The target is a DEAD/DEAH box helicase family protein from Roseburia, possibly a single domain of it.

Target sequence: MTRAGTGKTYASAFAMRELGFRRVLFLVHRGQLARQTRKSYEKVFANTVSMGLVGAGYHEYEADYVFATVQTLNRDEHLLQYAKDAFDCIVLDDERVIIRTKLEKPSKIKGLALI

Starting nanobody, numbered sequentially along the chain: EVQLVESGGGLVQAGGSLRLSCAASGFTVSIAGMYWYRQAPGKEREWVAAIGSGGLLLYADSVKGRFTISRDNSKNTVYLQMNSLKPEDTAVYYCNVLRYDSDGRHHDYWGQGTQVTVSS

Backbone model:
């Protein structure tokens, strides 16, 4: 069984590294995928940036790369921890990137490019 | 000192083409992610295209298939080839690089911009 999303996850990680982004918000619809994606990114980046989870009991807001669900970041409790310009890039479901835009509720976000 | 200088803008009829250039100094374009942005009157600046240090190419959906970002490392220059231009592409186009210092603080460097005007 191929692990669905593994190729997309590594492709997005390589893209972030090539683009030089150090502050990235990674949004997915499921917490398990957020945790799996963090794990994959750790392999690509080899501790050159910090990785953190937000939501489901995690409060690692200060990490360079933050992994969260859309539902988590739709809550002001978590969203308002961040300045509007806190991230260089927002990655949505390993598919679309939003480069250098103001942070807003994820339910309102439209991706600007496909990875 | 990092410096970016755009050129190649102008007035063109819809359906036409232009090539923008961004001459960089103070760093090597081949080791950085490089970006094109644009800003139309009364609108916020929006991202258009990116070229990664390893050659990755990304485009905003509104320009994909019409615009091509490229670079010439021997001239330390990034290009934006714009084809099939539409009136909606009218804007000031900016070259951009994002750099980080040793403390992890980011620094945005922008060129002066070059005007592109597409007449119907």
């Amino acid at each position: 069984m191929t692990r669905a999303g593994t190729g997309k996850t590594y492709a997005s990680a390589f893209a972030m590294r090539e683009l030089g982004f150090r502050r990235v918000l990674f949004l997915v619809h499921r917490g398990q995928l957020a945790r799996q994606t963090r794990k994959s990114y750790e392999k690509v980046f080899a501790n050159t940036v910090s990785m953190g989870l937000v939501g489901a009991g995690y409060h690692e807001y200060e990490a360079d790369y933050v992994f969260a669900t859309v539902q988590t970041l739709n809550r002001d409790e978590h969203l308002l921890q961040y300045a509007k310009d806190a991230f260089d890039c927002i990655v949505l479901d390993d598919e679309r990137v939003i480069i250098r835009t103001k942070l807003e509720k994820p339910s309102k976000i439209k991706g600007l490019a496909l990875i | 000192e990092v410096q970016l200088v755009e050129s190649g803008g102008g007035l063109v009829q819809a359906g036409g083409s232009l090539r923008l250039s961004c001459a960089a100094s103070g760093f090597t374009v081949s080791i950085a992610g490089m970006y094109w942005y644009r800003q139309a009157p009364g609108k916020e600046r929006e991202w258009v295209a990116a070229i990664g240090s390893g050659g990755l190419l990304l485009y905003a959906d509104s320009v994909k298939g019409r615009f091509t970002i490229s670079r010439d490392n021997s001239k330390n220059t990034v290009y934006l080839q714009m084809n099939s231009l539409k009136p909606e592409d009218t804007a000031v186009y900016y070259c951009n690089v994002l750099r980080y210092d040793s403390d992890g603080r980011h620094h945005d460097y922008w060129g002066q911009g070059t005007q592109v005007t597409v007449s119907s």

Every structure and outcome here was computed, and none was checked by experiment.

## Mutant 1

For predicted binding, G54→S + L56→W + Y100→L was very harmful. Binder G54 and L56 had hydrogen-bonded through their backbones to target E18, and Y100 to target R22 and D88. The mutant could not be placed reliably. Leucine cannot make tyrosine's side-chain bonds, and tryptophan may have crowded target A15 and L19.

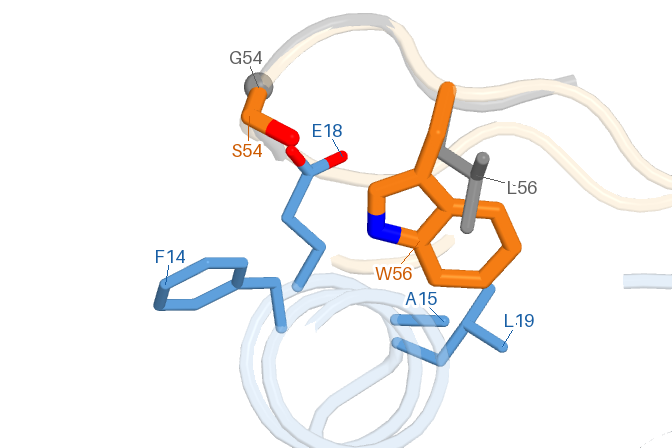
L56→W and G54→S on the earlier pose near target A15, E18 and L19, with old side chains gray, new ones orange and target residues blue. Throughout, dashed lines are the polar contacts of just the one model drawn; the description keeps to bonds found in a majority of the models.

## Mutant 2

We altered the binder by G54→T + L98→D, and its predicted grip loosened sharply, leaving no dependable pose. L98, in CDR3, had rested against target F21 and D88. Aspartate there plausibly put a charge beside both an oily ring and another acid.

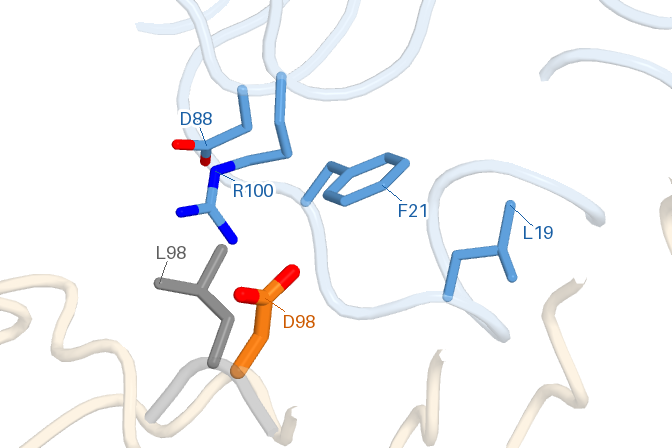
L98→D on the earlier pose, near target F21 and D88.

## Mutant 3

The G33→D + G52→E mutant's predicted affinity fell steeply, and its placement became uncertain. Both glycines had just grazed target E18 and L19. Acids probably needed more room, and may have repelled that glutamate.

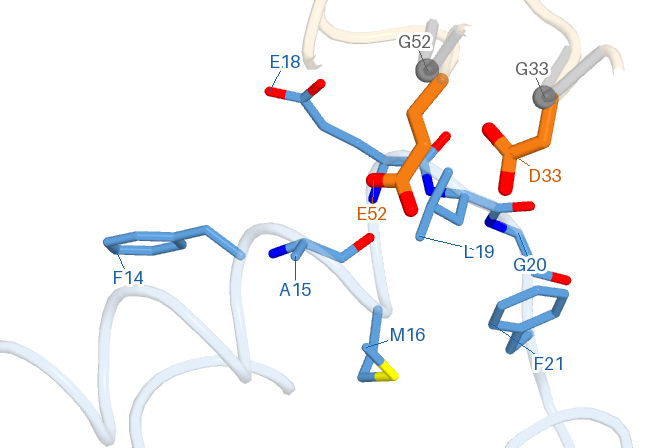
G33→D and G52→E on the earlier pose, near target E18 and L19.

## Mutant 4

The model said G54→R + Y100→W + D108→E strengthened the interface. Binder Y100 had engaged target R22 and D88. Tryptophan spread across target G20, R22, V49 and D64 and bonded to the backbone of F21, suggesting that a broader ring suited this surface. Binder R54 kept the backbone bond to target E18, and E108 the salt bridge to target R100. Although some contacts elsewhere were lost, all three replacements entered the baseline.

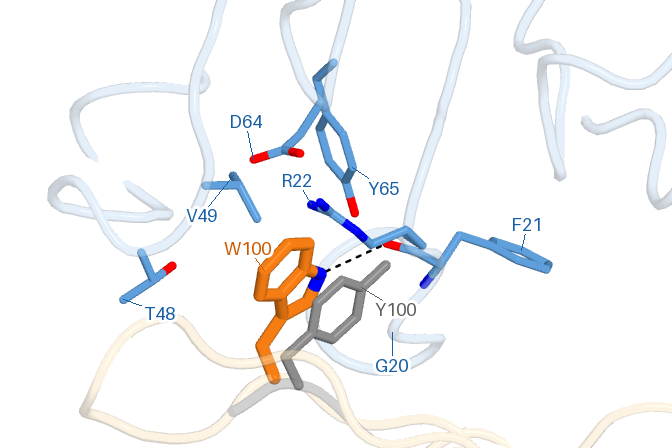
Y100→W among target G20, F21, R22, V49 and D64, with the old binder on the new pose.

## Mutant 5

The R54→T + L58→V + W100→M change seemed to hurt predicted binding badly, and no convincing pose emerged. Valine shortened a CDR2 side chain that had lain against target L19, while methionine removed the broad ring at binder position 100. Either could have cost nonpolar contact.

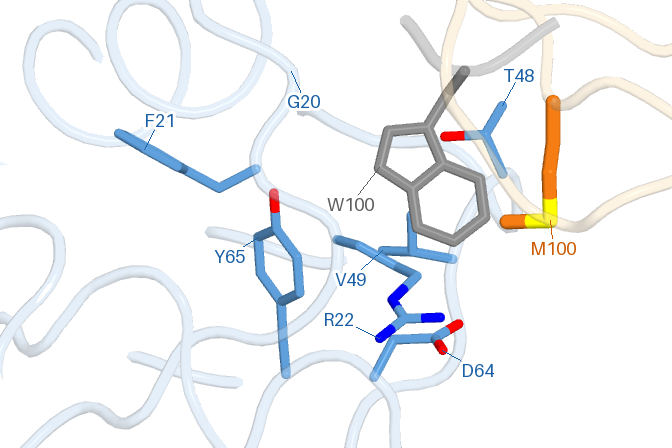
W100→M near target G20, R22, V49 and D64.

## Mutant 6

A32→V + G104→P was harmful to modelled binding. Binder position 32 still only skimmed target E18, and the proline brushed target R22. Elsewhere, binder L98 and H106 lost contact with target G20, perhaps because proline constrained CDR3.

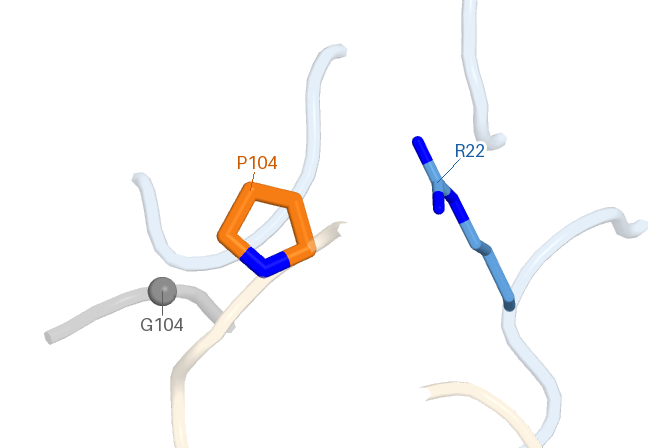
G104→P beside target R22, with the old binder on the new pose.

## Mutant 7

With L98→G + W100→Y, the predicted grip became far looser and the pose unreliable. These CDR3 residues had together covered target G20 through R22, so shrinking both probably removed too much contact surface.

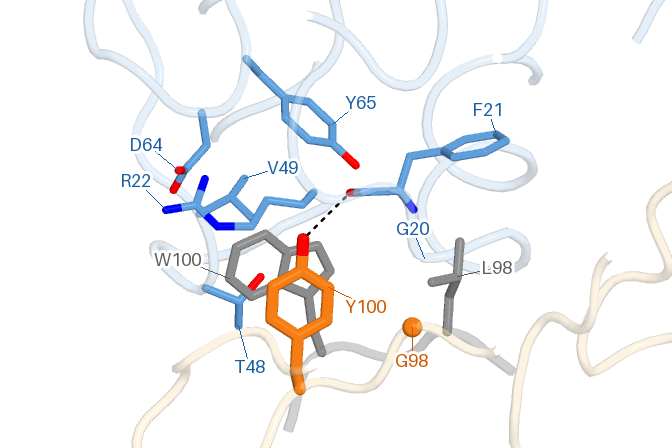
W100→Y and L98→G near target G20, F21 and R22.

## Mutant 8

For L56→M + L98→N, predicted affinity increased. Methionine kept leucine's contacts with target A15, E18 and L19. Asparagine stayed against target G20 but gave up F21. The contacts did not explain the gain, but this became the baseline.

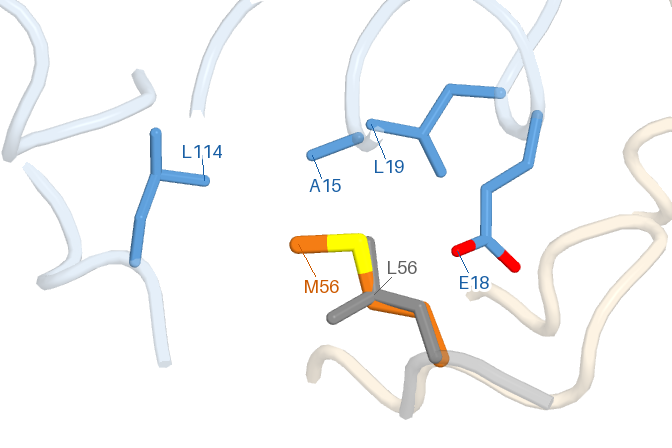
L56→M beside target A15, E18 and L19.

## Mutant 9

According to the model, M56→L + R99→W made the interface stronger. The restored leucine touched the same target residues, and tryptophan, like arginine before it, only grazed target G20. Any benefit from W99 may therefore have been indirect, perhaps through the shape of CDR3. Both replacements were carried forward.

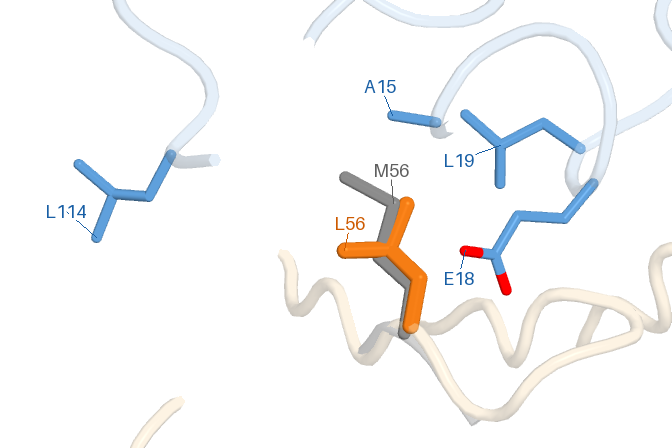
M56→L beside target A15, E18 and L19.

## Mutant 10

Y35→F + L56→E + N98→F appeared to hurt predicted binding greatly. Phenylalanine lacked the hydroxyl of Y35, in CDR1, which had bonded to the backbone of target L19, and glutamate put a charge where leucine had met target A15 and L19. The binder shifted, with both phenylalanines against the target's G7 to F14 stretch and E56 paired with target R17.

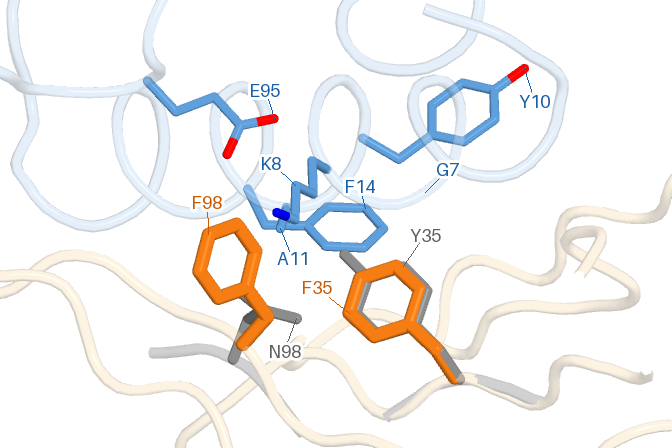
Y35→F and N98→F near target K8, Y10, A11 and F14, with the old binder on the new pose.

## Mutant 11

G52→K + H106→F was severely harmful in the prediction, which gave no trustworthy pose. Binder H106 had hydrogen-bonded to the backbone of target G20 and R22, something a phenyl ring cannot do. Lysine may also have been too long for the space by target E18 and L19.

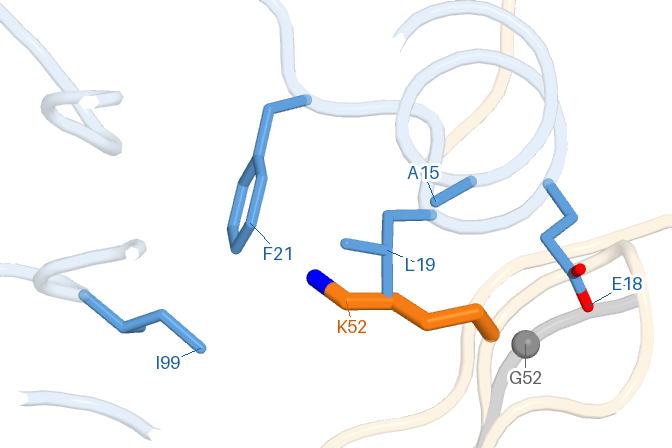
G52→K on the earlier pose, near target E18 and L19.

## Mutant 12

We changed the binder by S53→D + G55→Y, and its computed hold slackened drastically, with no settled placement. Both positions had made backbone bonds to target E18. A nearby acid might have repelled it, and losing glycine might have strained the CDR2 turn.

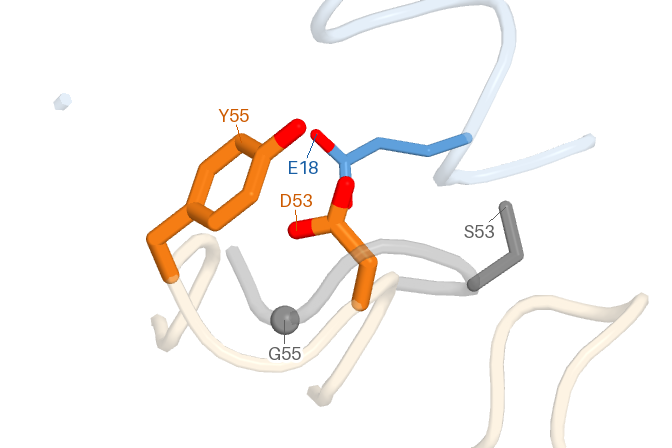
S53→D and G55→Y on the earlier pose, beside target E18.

## Mutant 13

The N98→G + W100→Y mutant's expected affinity decreased. Glycine made only faint contact. Tyrosine reached target R22 and V49 but not G20 or D64, consistent with a preference for the larger ring. This sequence differed from mutant 7 only in having W99, yet kept a pose, hinting that W99 steadied binding.

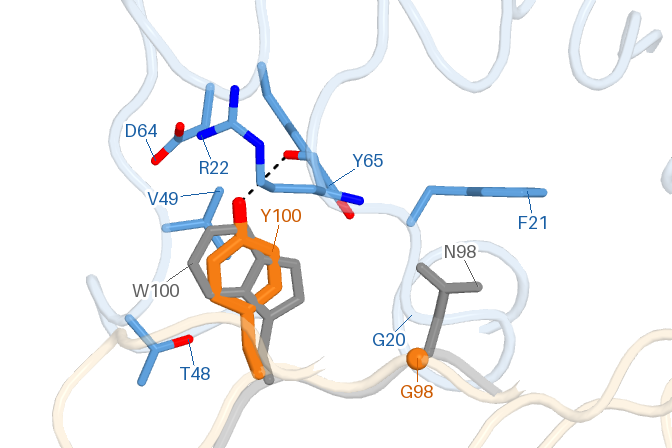
W100→Y and N98→G near target G20, R22, V49 and D64.

## Mutant 14

The model said G55→K + E108→D greatly weakened the interface. Each position kept its own interaction, with target E18 and R100 respectively. However, binder S53 let go of target E18, and binder Y37 lost its hydrogen bond to target R100. The damage seemed to fall on neighbors.

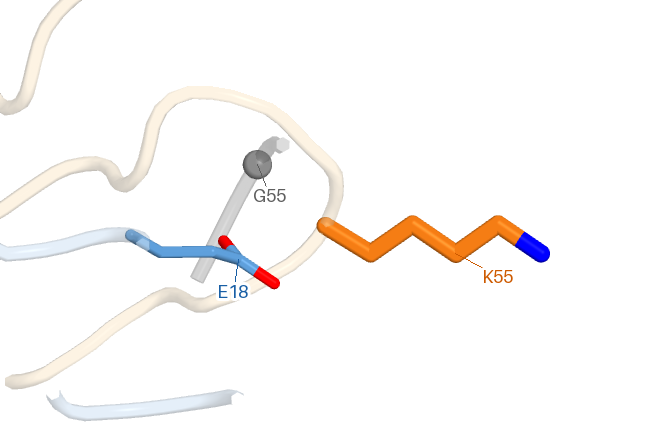
G55→K beside target E18.

## Mutant 15

The G52→N + S53→N change seemed very costly to predicted binding, and the pose was left in doubt. Larger side chains may have pushed CDR2 away from target E18, whose backbone S53 had bonded.

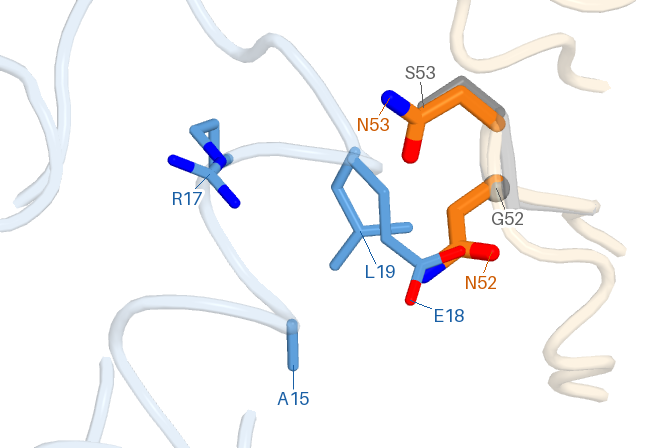
G52→N and S53→N on the earlier pose, near target E18 and L19.

## Mutant 16

For predicted binding, S53→E + G55→K was harmful. Lysine kept the backbone bond to target E18. Glutamate still touched that residue but lost serine's backbone bond, and binder L56 lost its side-on contact with it. The turn apparently fitted less snugly.

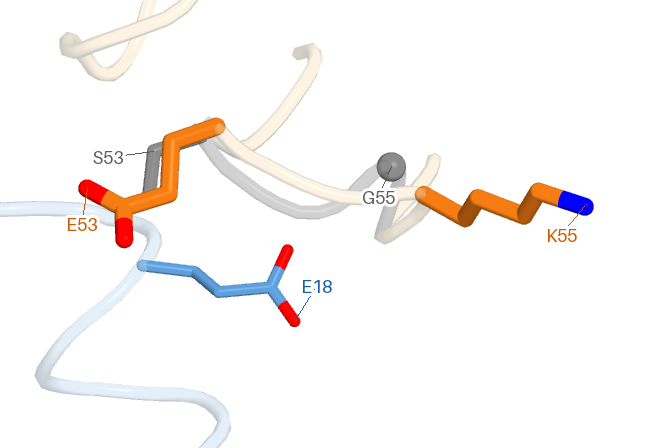
S53→E and G55→K beside target E18.

## Mutant 17

After A50→M + R54→L, the modelled grip was much looser, with no credible pose. Leucine removed a positive charge close to target R17, which might have been expected to help. But binder A50 had sat just within reach of target L19, where methionine may not have fitted.

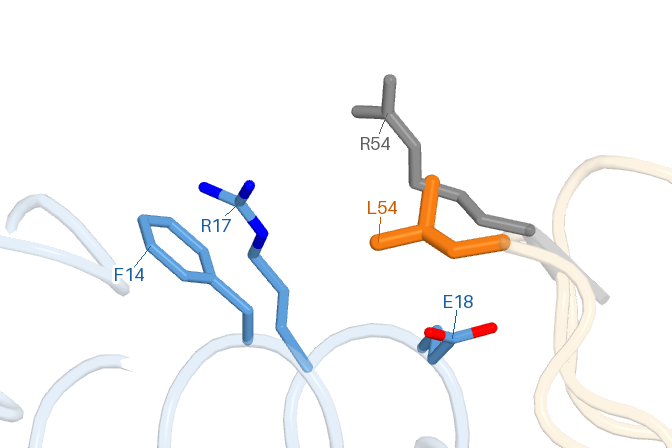
R54→L on the earlier pose, near target R17 and E18.

## Mutant 18

The A50→V + N98→L mutant's predicted affinity dropped sharply. The binder moved, with V50 against target Y61 and L98 against target E60. Since leucine had worked at 98 in earlier baselines, the added bulk at 50 was the likelier cause.

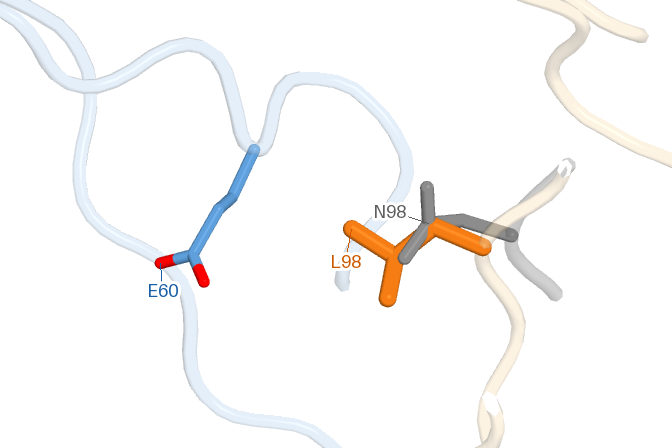
N98→L beside target E60, with the old binder on the new pose.

## Mutant 19

The model said R54→G + W99→R + E108→D, all returns to starting residues, weakened the interface. Glycine kept the backbone bond to target E18, though binder S53 and L56 no longer nestled against it. Aspartate lost steady contact with target R100. It had made that salt bridge in other designs, so glutamate's extra reach may simply have been more forgiving.

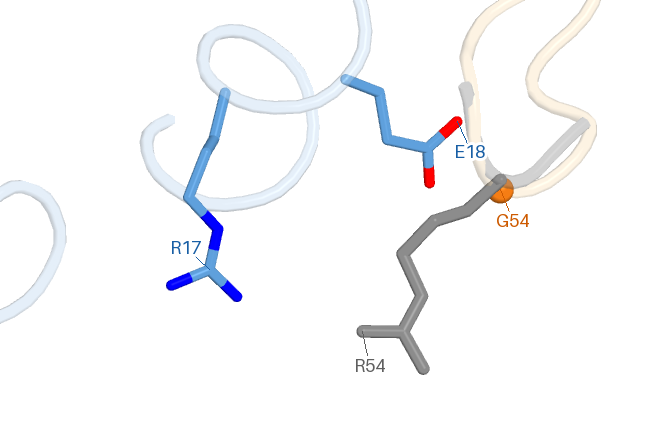
R54→G near target R17 and E18.

## What the predictions favored

The best design was mutant 9, carrying G54→R + L98→N + R99→W + Y100→W + D108→E. It had a confidently modelled interface and was predicted to bind far better than the start.

Final sequence: EVQLVESGGGLVQAGGSLRLSCAASGFTVSIAGMYWYRQAPGKEREWVAAIGSRGLLLYADSVKGRFTISRDNSKNTVYLQMNSLKPEDTAVYYCNVNWWDSDGRHHEYWGQGTQVTVSS

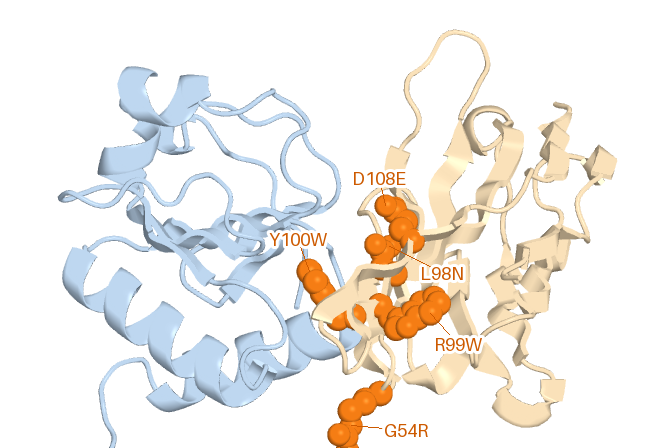
The final complex, with the target pale blue, the binder pale orange and side chains differing from the start as orange spheres.

Because replacements came in groups, most single-position preferences remained inferences. The predictions favored a CDR2 whose backbone at 53 to 56 hydrogen-bonded to target E18, with serine at 53, glycine at 55 and arginine accepted at 54. Around target L19, they favored nonpolar side chains, leucine or methionine at binder 56 and leucine at 58, plus Y35 with its hydroxyl.

In CDR3, they favored tryptophan at 100 across target G20, R22, V49 and D64, and H106 to bond to the target's backbone, supported by N98 and W99. The target's basic residues were met by acids, with binder E108 pairing with target R100 and framework E44 with target K102. Framework aromatics Y37 and W47 lay against target R100 and I99.

The predictions argued against enlarging binder positions 33, 50, 52, 53 and 55, placing acids near target E18, or shrinking 98 and 100 together.